# Reading a Binding Site Round by Round

Let me begin with an isoleucine. It sits in a loop of the target, between a glutamate and a glycine, a greasy side chain right beside a negative charge. A binder that wants to cover this spot has to satisfy both.

The target is a cyclic nucleotide-binding domain-containing protein from an unclassified *Mesorhizobium*. Our binder was a 67-residue miniprotein with three helices and a small stretch of strand. Computation supplied every structure, and also every call on whether an edit helped, hurt or left binding alone; nothing here was measured.

Target sequence: MAFGGANDRNDLPRLARIDPPLFDLLFSGCKVERYAAGQHLFVQEDPADRIYGVMSGTVEISIYSPGGQKLVANIELSRSLVGEIGALDGRPRTATAICLTDCDLASVSRTQLFDRIEKIHLWHAP

Starting binder sequence: MFLDKLLDYLKEKLEDMLENHPGIIKNPDGSYEFDGTIPFEYLRDFKTIEEYVEYVRKKIEEWKKKN

Backbone model:
């Protein structure tokens, strides 16, 4: 039986990786907090503001239907973003994020993220 | 540029979650379904991942112009 997504095959790690300098820019100087395996970062339909960067560990991204069906949409590894989708445009979380392992995570608000991207653009403009 | 790199990352991530998952159905009009519903709320306002990513680009660019 074949399953789609990361949770039902012998998957290679995700190939979509954020640019390393961009990741470092987004989270430079941010507090790194430890989360325990099994701990929720956020739940589907919560208000969204924080965007997380995974410093170590793995995070499961899951979507629940109104009927209670669970879809594991993604597994996020170190140097990945978590929660950017809802935060980028100010809408509620569309997925639940749970630490599968102990995780070290940094975070920024939507406004901090935009400010950091804007400032590096100005710095490199000439 | 960093904005382009962020948006490329977002697009690739959404494609993996929506187009490559057998539990998600892509309708002829380009919309997505999971268990009879739309898997991400703001995809209700956008038929395709490309439309959403372009919307995010415009929001960030508008923020840059005001700040």
């Amino acid at each position: 039986m074949a399953f789609g997504g990361a949770n039902d095959r012998n998957d290679l790690p995700r190939l979509a990786r954020i640019d390393p300098p961009l990741f470092d820019l987004l989270f430079s100087g941010c507090k790194v907090e430890r989360y325990a395996a099994g701990q929720h970062l956020f739940v589907q339909e919560d208000p969204a503001d924080r965007i997380y960067g995974v410093m170590s560990g793995t995070v499961e991204i899951s979507i629940y239907s109104p009927g209670g069906q669970k879809l594991v949409a993604n597994i996020e590894l170190s140097r990945s973003l978590v929660g950017e989708i809802g935060a980028l445009d100010g809408r509620p979380r569309t997925a639940t994020a749970i630490c599968l392992t102990d995780c070290d995570l940094a975070s920024v608000s939507r406004t901090q993220l935009f400010d950091r991207i804007e400032k590096i653009h100005l710095w490199h403009a000439p | 540029m960093f904005l382009d790199k962020l948006l490329d990352y977002l697009k690739e991530k959404l494609e993996d979650m929506l187009e490559n998952h057998p539990g998600i159905i892509k309708n002829p009009d380009g919309s997505y379904e999971f268990d009879g519903t739309i898997p991400f709320e703001y995809l209700r306002d956008f038929k395709t991942i490309e439309e959403y990513v372009e919307y995010v680009r415009k929001k960030i660019e508008e923020w840059k112009k005001k700040n």

That isoleucine is Ile85, and its acidic neighbor is Glu84. Around them lay more greasy residues, including Leu88, Ile117, Ile63 and Leu71, and more charged ones, including Asp19, Glu76, Asp89 and Arg91. The starting binder laid its first helix across much of this surface. In each round, edits went into the working design, meaning the best one so far.

## Round 1

Binding of the target by this binder after leucine 6 to methionine and tyrosine 52 to threonine was predicted to deteriorate, so the working design stayed put. On the first helix, Met6 kept Leu6's contacts with the target's Leu88 and Ile117 and added Leu22. On the third helix, Tyr52 had hydrogen-bonded to the backbone of Ile85 and packed against Ile85 and Asp89; Thr52 held none of that. The smaller side chain probably cost more than methionine gained, though the two were not tested apart.

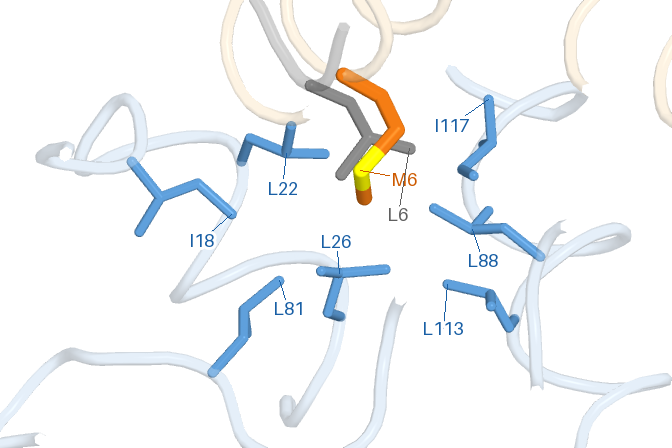
Close-up of leucine 6 to methionine: old side chain gray, new one orange, and the target's Ile18, Leu22, Leu26, Leu81, Leu88, Leu113 and Ile117 blue. These views use one predicted model apiece and draw its polar contacts as dashes; only those that persist from model to model count as bonds in the text.

## Round 2

Glutamate 12 to lysine and aspartate 16 to leucine, against the working design: predicted stronger, and carried forward. Both sit on the first helix. Glu12 had rested on the target's Ala16, which Lys12 only grazed. Asp16 had merely brushed Arg14, whereas Leu16 packed against Arg14, Leu15 and Ala16. A greasy side chain plausibly suits Leu15 and Ala16 better than a charged one, but the edits came as a pair.

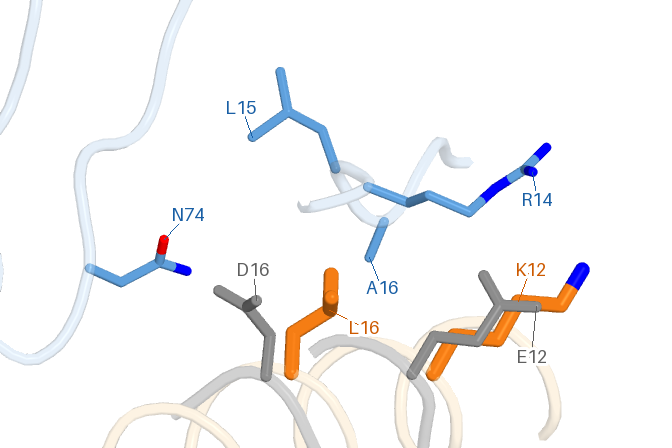
Close-up of aspartate 16 to leucine and glutamate 12 to lysine, with the target's Arg14, Leu15, Ala16 and Asn74.

## Round 3

When glycine 23 to aspartate and arginine 44 to lysine went into the binder, predicted affinity for the target fell. The working design was kept. Residue 23, in a loop, had no steady contact before or after. Arg44, on the second helix, had paired with the target's Asp89 and hydrogen-bonded to the backbone of Arg91 and Pro92, despite the like charge of Arg91 nearby. Lys44 kept the positive charge but made no steady contact. Those lost polar contacts are the likeliest reason.

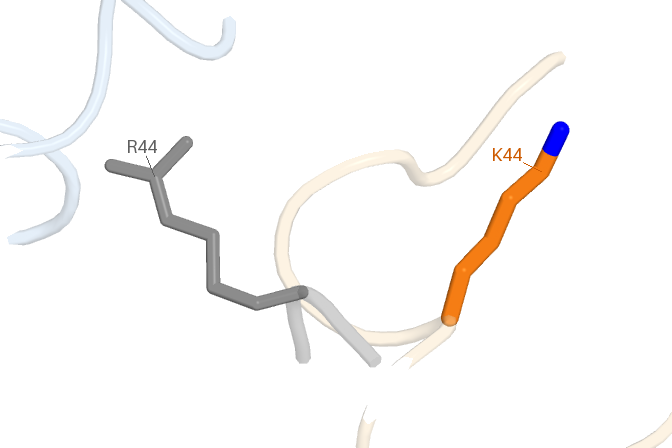
Close-up of arginine 44 to lysine, the old binder laid onto the new pose, with no target residue close enough to be drawn.

## Round 4

What the variant with histidine 21 to glutamine, glycine 23 to aspartate and tyrosine 42 to phenylalanine was predicted to do to binding, relative to the working design, was reduce it. None of the three was kept. Yet Gln21, in a loop, still packed on the target's Leu71 and gained a hydrogen bond to the backbone of Ala73. Phe42, on the second helix, held Ile63 and added Ala73. Asp23 touched nothing steadily. The contacts at the edited positions don't explain the drop.

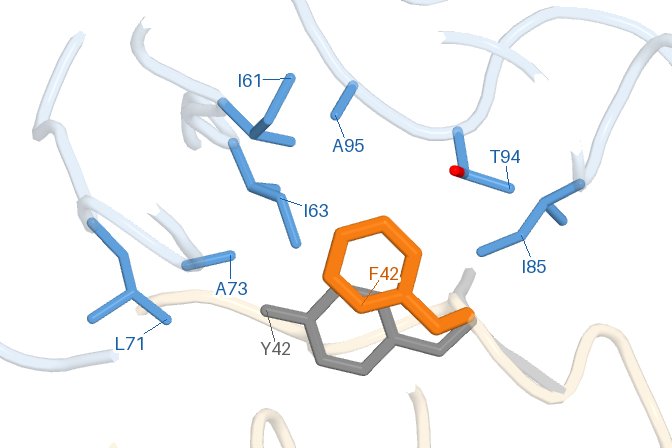
Close-up of tyrosine 42 to phenylalanine, with the target's Ile61, Ile63, Leu71, Ala73, Ile85, Thr94 and Ala95.

## Round 5

Predicted binding verdict, with methionine 1 to serine, proline 39 to isoleucine and tyrosine 42 to phenylalanine in the binder: improved. This became the working design. Ser1 only grazed the target's His121, where Met1 had no steady contact. In a loop, Pro39 had packed on Ser65 and Pro66; Ile39 packed on Ile63 instead. Residue 42 moved from Ile63 to Ile85, Arg91 and Thr94. Matching greasy Ile39 to greasy Ile63 may have helped, but no single edit can claim the gain. Phenylalanine 42 had also been in the weaker trio of Round 4, so its effect remained open.

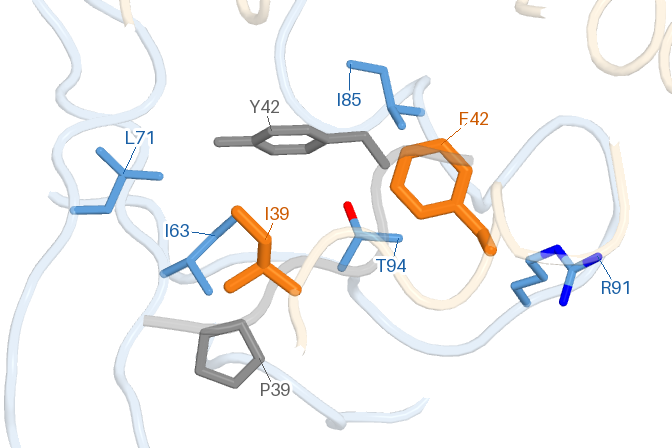
Close-up of tyrosine 42 to phenylalanine and proline 39 to isoleucine, the old binder laid onto the new pose, with the target's Ile63, Leu71, Ile85, Arg91 and Thr94.

## Round 6

Binding of the target by this binder after lysine 13 to isoleucine and lysine 59 to glutamate was predicted to deteriorate badly, and the edits were dropped. On the first helix, Lys13 had formed salt bridges with the target's Glu76 and Glu84, hydrogen-bonded to the backbone of Leu81 and packed on Ile85. Ile13 packed only on Ala16. On the third helix, Lys59 had just grazed Asp89, and Glu59 had no steady contact. Taking positive charge away from an acidic patch is the probable cause.

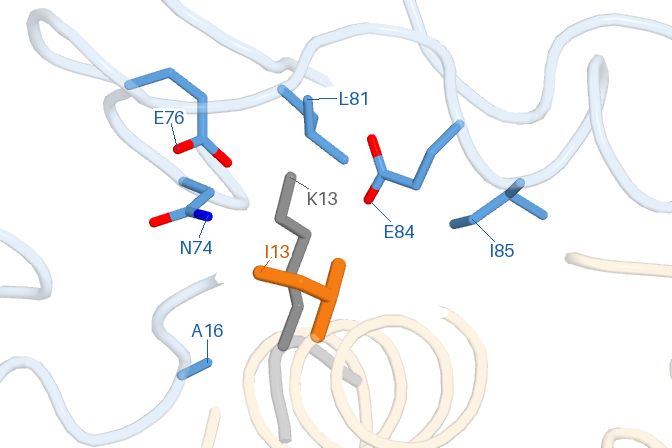
Close-up of lysine 13 to isoleucine, with the target's Ala16, Asn74, Glu76, Leu81, Glu84 and Ile85.

## Round 7

Tyrosine 9 to glutamine and aspartate 35 to leucine, against the working design: predicted weaker, and set aside. Tyr9, on the first helix, had packed on the target's Ala16, Arg17, Ile18 and Leu81 and hydrogen-bonded to the backbone of Leu81. Gln9 only brushed Ile18 and Asp19. Leu35, in a loop, did pack on Gln69, which Asp35 had barely reached. Losing the large aromatic ring at 9 looks like the heavier change.

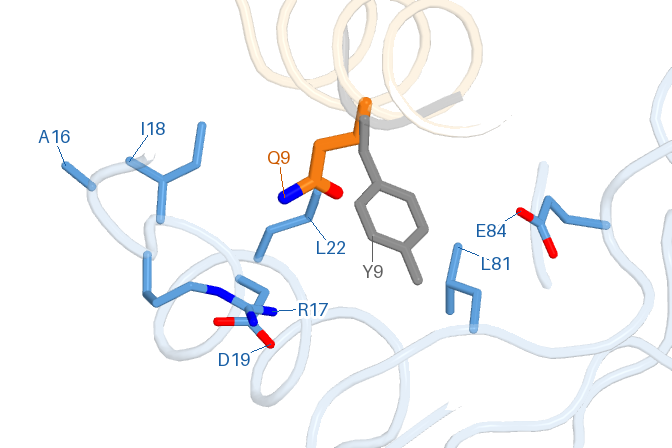
Close-up of tyrosine 9 to glutamine, with the target's Ala16, Arg17, Ile18, Asp19, Leu22, Leu81 and Glu84.

## Round 8

When tyrosine 9 to phenylalanine, leucine 10 to glycine and lysine 64 to arginine went into the binder, predicted affinity for the target fell steeply. The working design stood. Phe9 kept all four of Tyr9's packing partners but not its hydrogen bond to the backbone of Leu81. Next door, Leu10 had packed on Ile85, and Gly10 reached nothing. On the third helix, Arg64 gained a salt bridge with the target's Glu118 and a hydrogen bond to His121. That gain evidently didn't make up for the losses at 9 and 10, which this round can't separate.

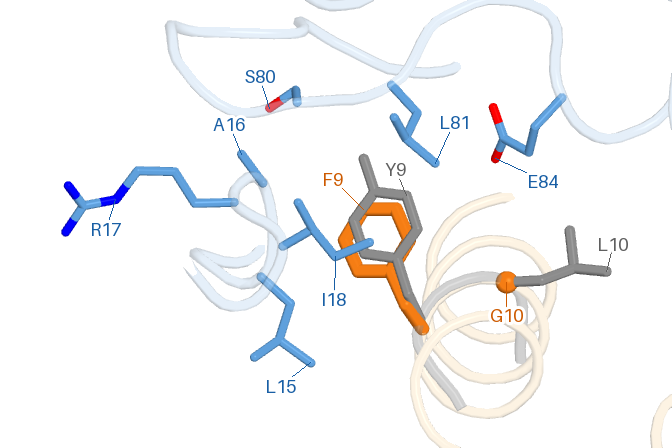
Close-up of tyrosine 9 to phenylalanine and leucine 10 to glycine, with the target's Leu15, Ala16, Arg17, Ile18, Ser80, Leu81 and Glu84.

## Round 9

What the variant with leucine 16 to valine and isoleucine 39 to valine was predicted to do to binding, relative to the working design, was essentially nothing. It was not carried forward. Val16 kept the target's Arg14 but let go of Leu15 and Ala16. Val39 still packed on Ile63. Both edits merely trimmed one greasy side chain to another, which fits the flat result.

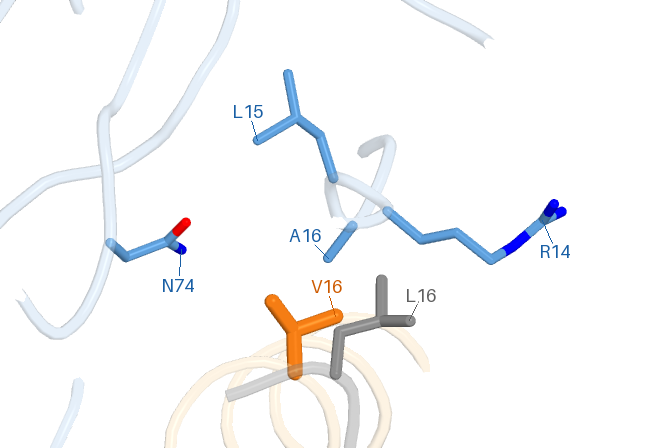
Close-up of leucine 16 to valine, with the target's Arg14, Leu15, Ala16 and Asn74.

## Round 10

Predicted binding verdict, with phenylalanine 2 to aspartate and histidine 21 to glutamine in the binder: improved. Both edits entered the working design. At the start of the first helix, Phe2 had packed on the target's Pro21, Leu22, Leu25 and Ile120; Asp2 packed on Leu22 and Ile117. Gln21 kept Leu71 and the hydrogen bond to the backbone of Ala73, but not the one to Val72. On paper that is a thinner interface, and the contacts don't account for the gain.

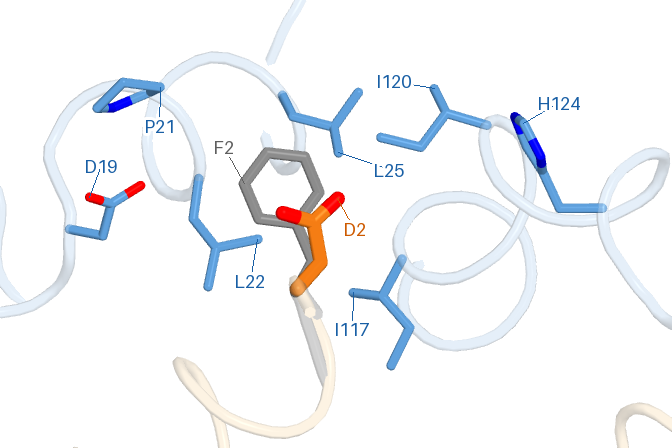
Close-up of phenylalanine 2 to aspartate, with the target's Asp19, Pro21, Leu22, Leu25, Ile117, Ile120 and His124.

## Round 11

Binding of the target by this binder after phenylalanine 46 to glutamate and valine 56 to tyrosine was predicted to deteriorate sharply, and neither edit was kept. Phe46, in a loop, had only grazed the target's Arg91, and Glu46 had no steady contact. On the third helix, Tyr56 kept Leu88 and gained a hydrogen bond to the backbone of Gly86, but lost Asp89. Meanwhile the binder's Leu10 let go of Ile85 and Tyr52 let go of Asp89. Tyrosine's extra bulk at 56 may have disturbed them.

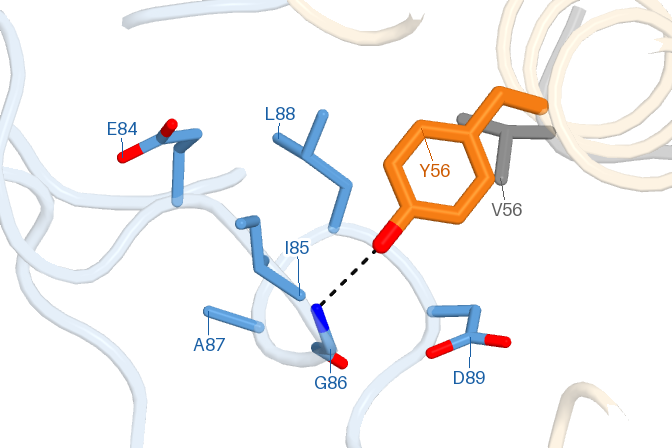
Close-up of valine 56 to tyrosine, with the target's Glu84, Ile85, Gly86, Ala87, Leu88 and Asp89.

## Round 12

Leucine 16 to tyrosine and serine 31 to threonine, against the working design: predicted equivalent, so the working design was unchanged. Tyr16 held the target's Arg14 and Leu15, swapped Ala16 for Asn74, and added a hydrogen bond to Arg14. Residue 31, on a strand, made no steady contact either way. Tyrosine offers both a ring and a polar group, which may be why it stood in for leucine here.

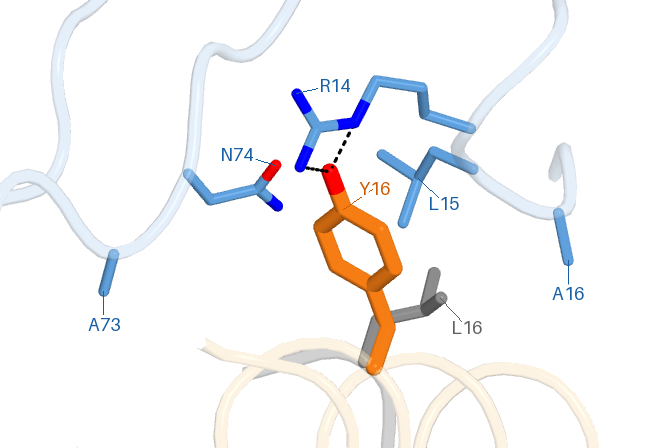
Close-up of leucine 16 to tyrosine, with the target's Arg14, Leu15, Ala16, Ala73 and Asn74.

## Round 13

When leucine 3 to alanine, leucine 6 to alanine and phenylalanine 34 to asparagine went into the binder, predicted affinity for the target fell far. All three were rejected. Leu3 and Leu6, on the first helix, had both packed on the target's Ile117, which the alanines barely touched. Phe34, on the second strand, had packed on Ser65, Gln69, Lys70 and Leu71; Asn34 held nothing steadily. The shared loss of greasy surface is the natural suspect.

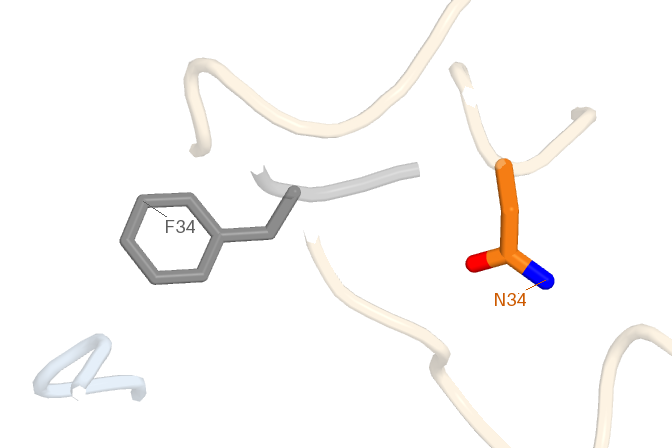
Close-up of phenylalanine 34 to asparagine, the old binder laid onto the new pose, with no target residue close enough to be drawn.

## Round 14

What the variant with leucine 3 to arginine, leucine 6 to methionine and isoleucine 39 to leucine was predicted to do to binding, relative to the working design, was reduce it greatly. It went no further. Arg3 left the target's Ile117 for Glu118. Met6 also left Ile117, but packed on Leu22, Leu26, Leu81 and Leu88. Leu39 only grazed Ile63 and Leu71. Putting a charge where Leu3 had met a greasy residue may be to blame, though three edits moved together.

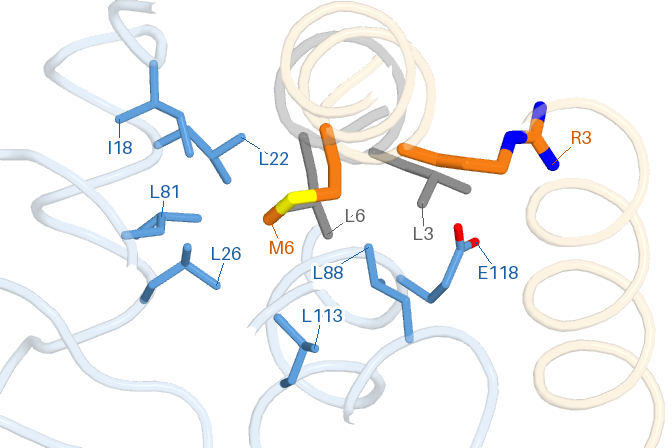
Close-up of leucine 6 to methionine and leucine 3 to arginine, with the target's Ile18, Leu22, Leu26, Leu81, Leu88, Leu113 and Glu118.

## Round 15

Predicted binding verdict, with tyrosine 9 to isoleucine and aspartate 35 to leucine in the binder: much worsened. The working design held. Ile9 kept only the target's Ile18, losing Ala16, Arg17, Leu81 and the hydrogen bond to Leu81's backbone. Asp35 had by now been hydrogen-bonding to Ser65 and packing on Ser65 and Gln69; Leu35 made no steady contact. Isoleucine is greasy but has neither ring nor polar group, a likely handicap at 9.

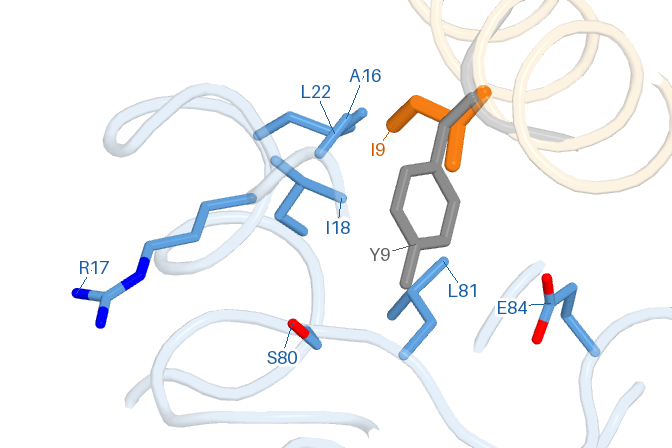
Close-up of tyrosine 9 to isoleucine, with the target's Ala16, Arg17, Ile18, Leu22, Ser80, Leu81 and Glu84.

## Round 16

Binding of the target by this binder after leucine 10 to lysine and leucine 14 to isoleucine was predicted to deteriorate severely, and the edits were discarded. Lys10 hydrogen-bonded to the backbone of the target's Ile85 and packed on Leu88, but no longer packed on Ile85 itself. Ile14 still did. A charged side chain in a greasy spot is the likelier problem, though the pair was not split.

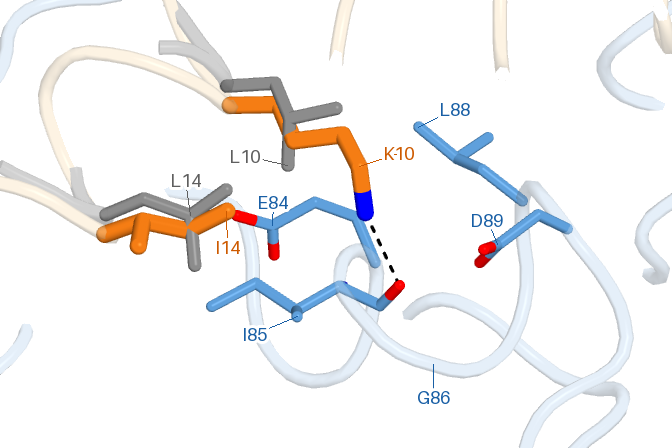
Close-up of leucine 10 to lysine and leucine 14 to isoleucine, with the target's Glu84, Ile85, Gly86, Leu88 and Asp89.

## What the target wants

The best design overall was the one from Round 10, predicted to bind far better than the start. It carries seven changes: Ser1, Asp2, Lys12, Leu16, Gln21, Ile39 and Phe42.

Final binder sequence: SDLDKLLDYLKKKLELMLENQPGIIKNPDGSYEFDGTIIFEFLRDFKTIEEYVEYVRKKIEEWKKKN

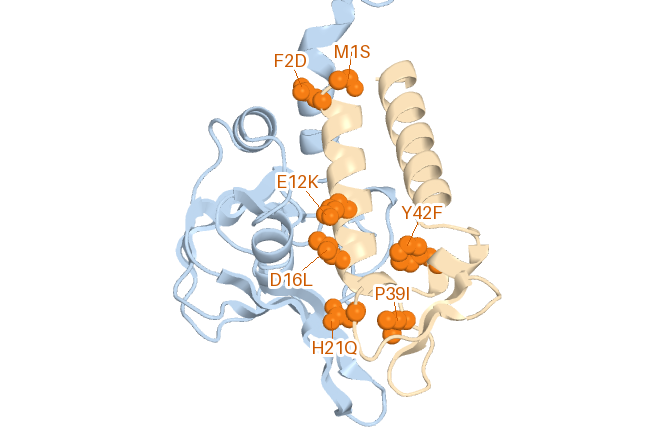
The whole final complex, target pale blue and binder pale orange, with the side chains that differ from the start as orange spheres.

The predictions favor a first helix that does most of the work. Leucines at 3, 6, 10 and 14 face the target's Ile117 and Ile85. Glycine or lysine at 10 appeared only in much weaker variants, as did alanine or arginine at 3. Tyrosine belongs at 9: glutamine, phenylalanine and isoleucine all sat in weaker variants, always alongside other edits. Lysine at 13 answers Glu76 and Glu84, and losing it looks costly. Position 16 is forgiving, with leucine, valine and tyrosine predicted about equal.

Elsewhere, the predictions favor phenylalanine at 34 for Leu71, isoleucine or valine at 39 for Ile63, arginine at 44 for Asp89, tyrosine at 52 and valine at 56. Avoid stripping positive charge from beside the target's acids, or putting charge where leucines meet Ile85 and Ile117. Asp2 and Phe42 should be held loosely: both are in the best design, but neither was tested alone, and the contacts don't show why they would help.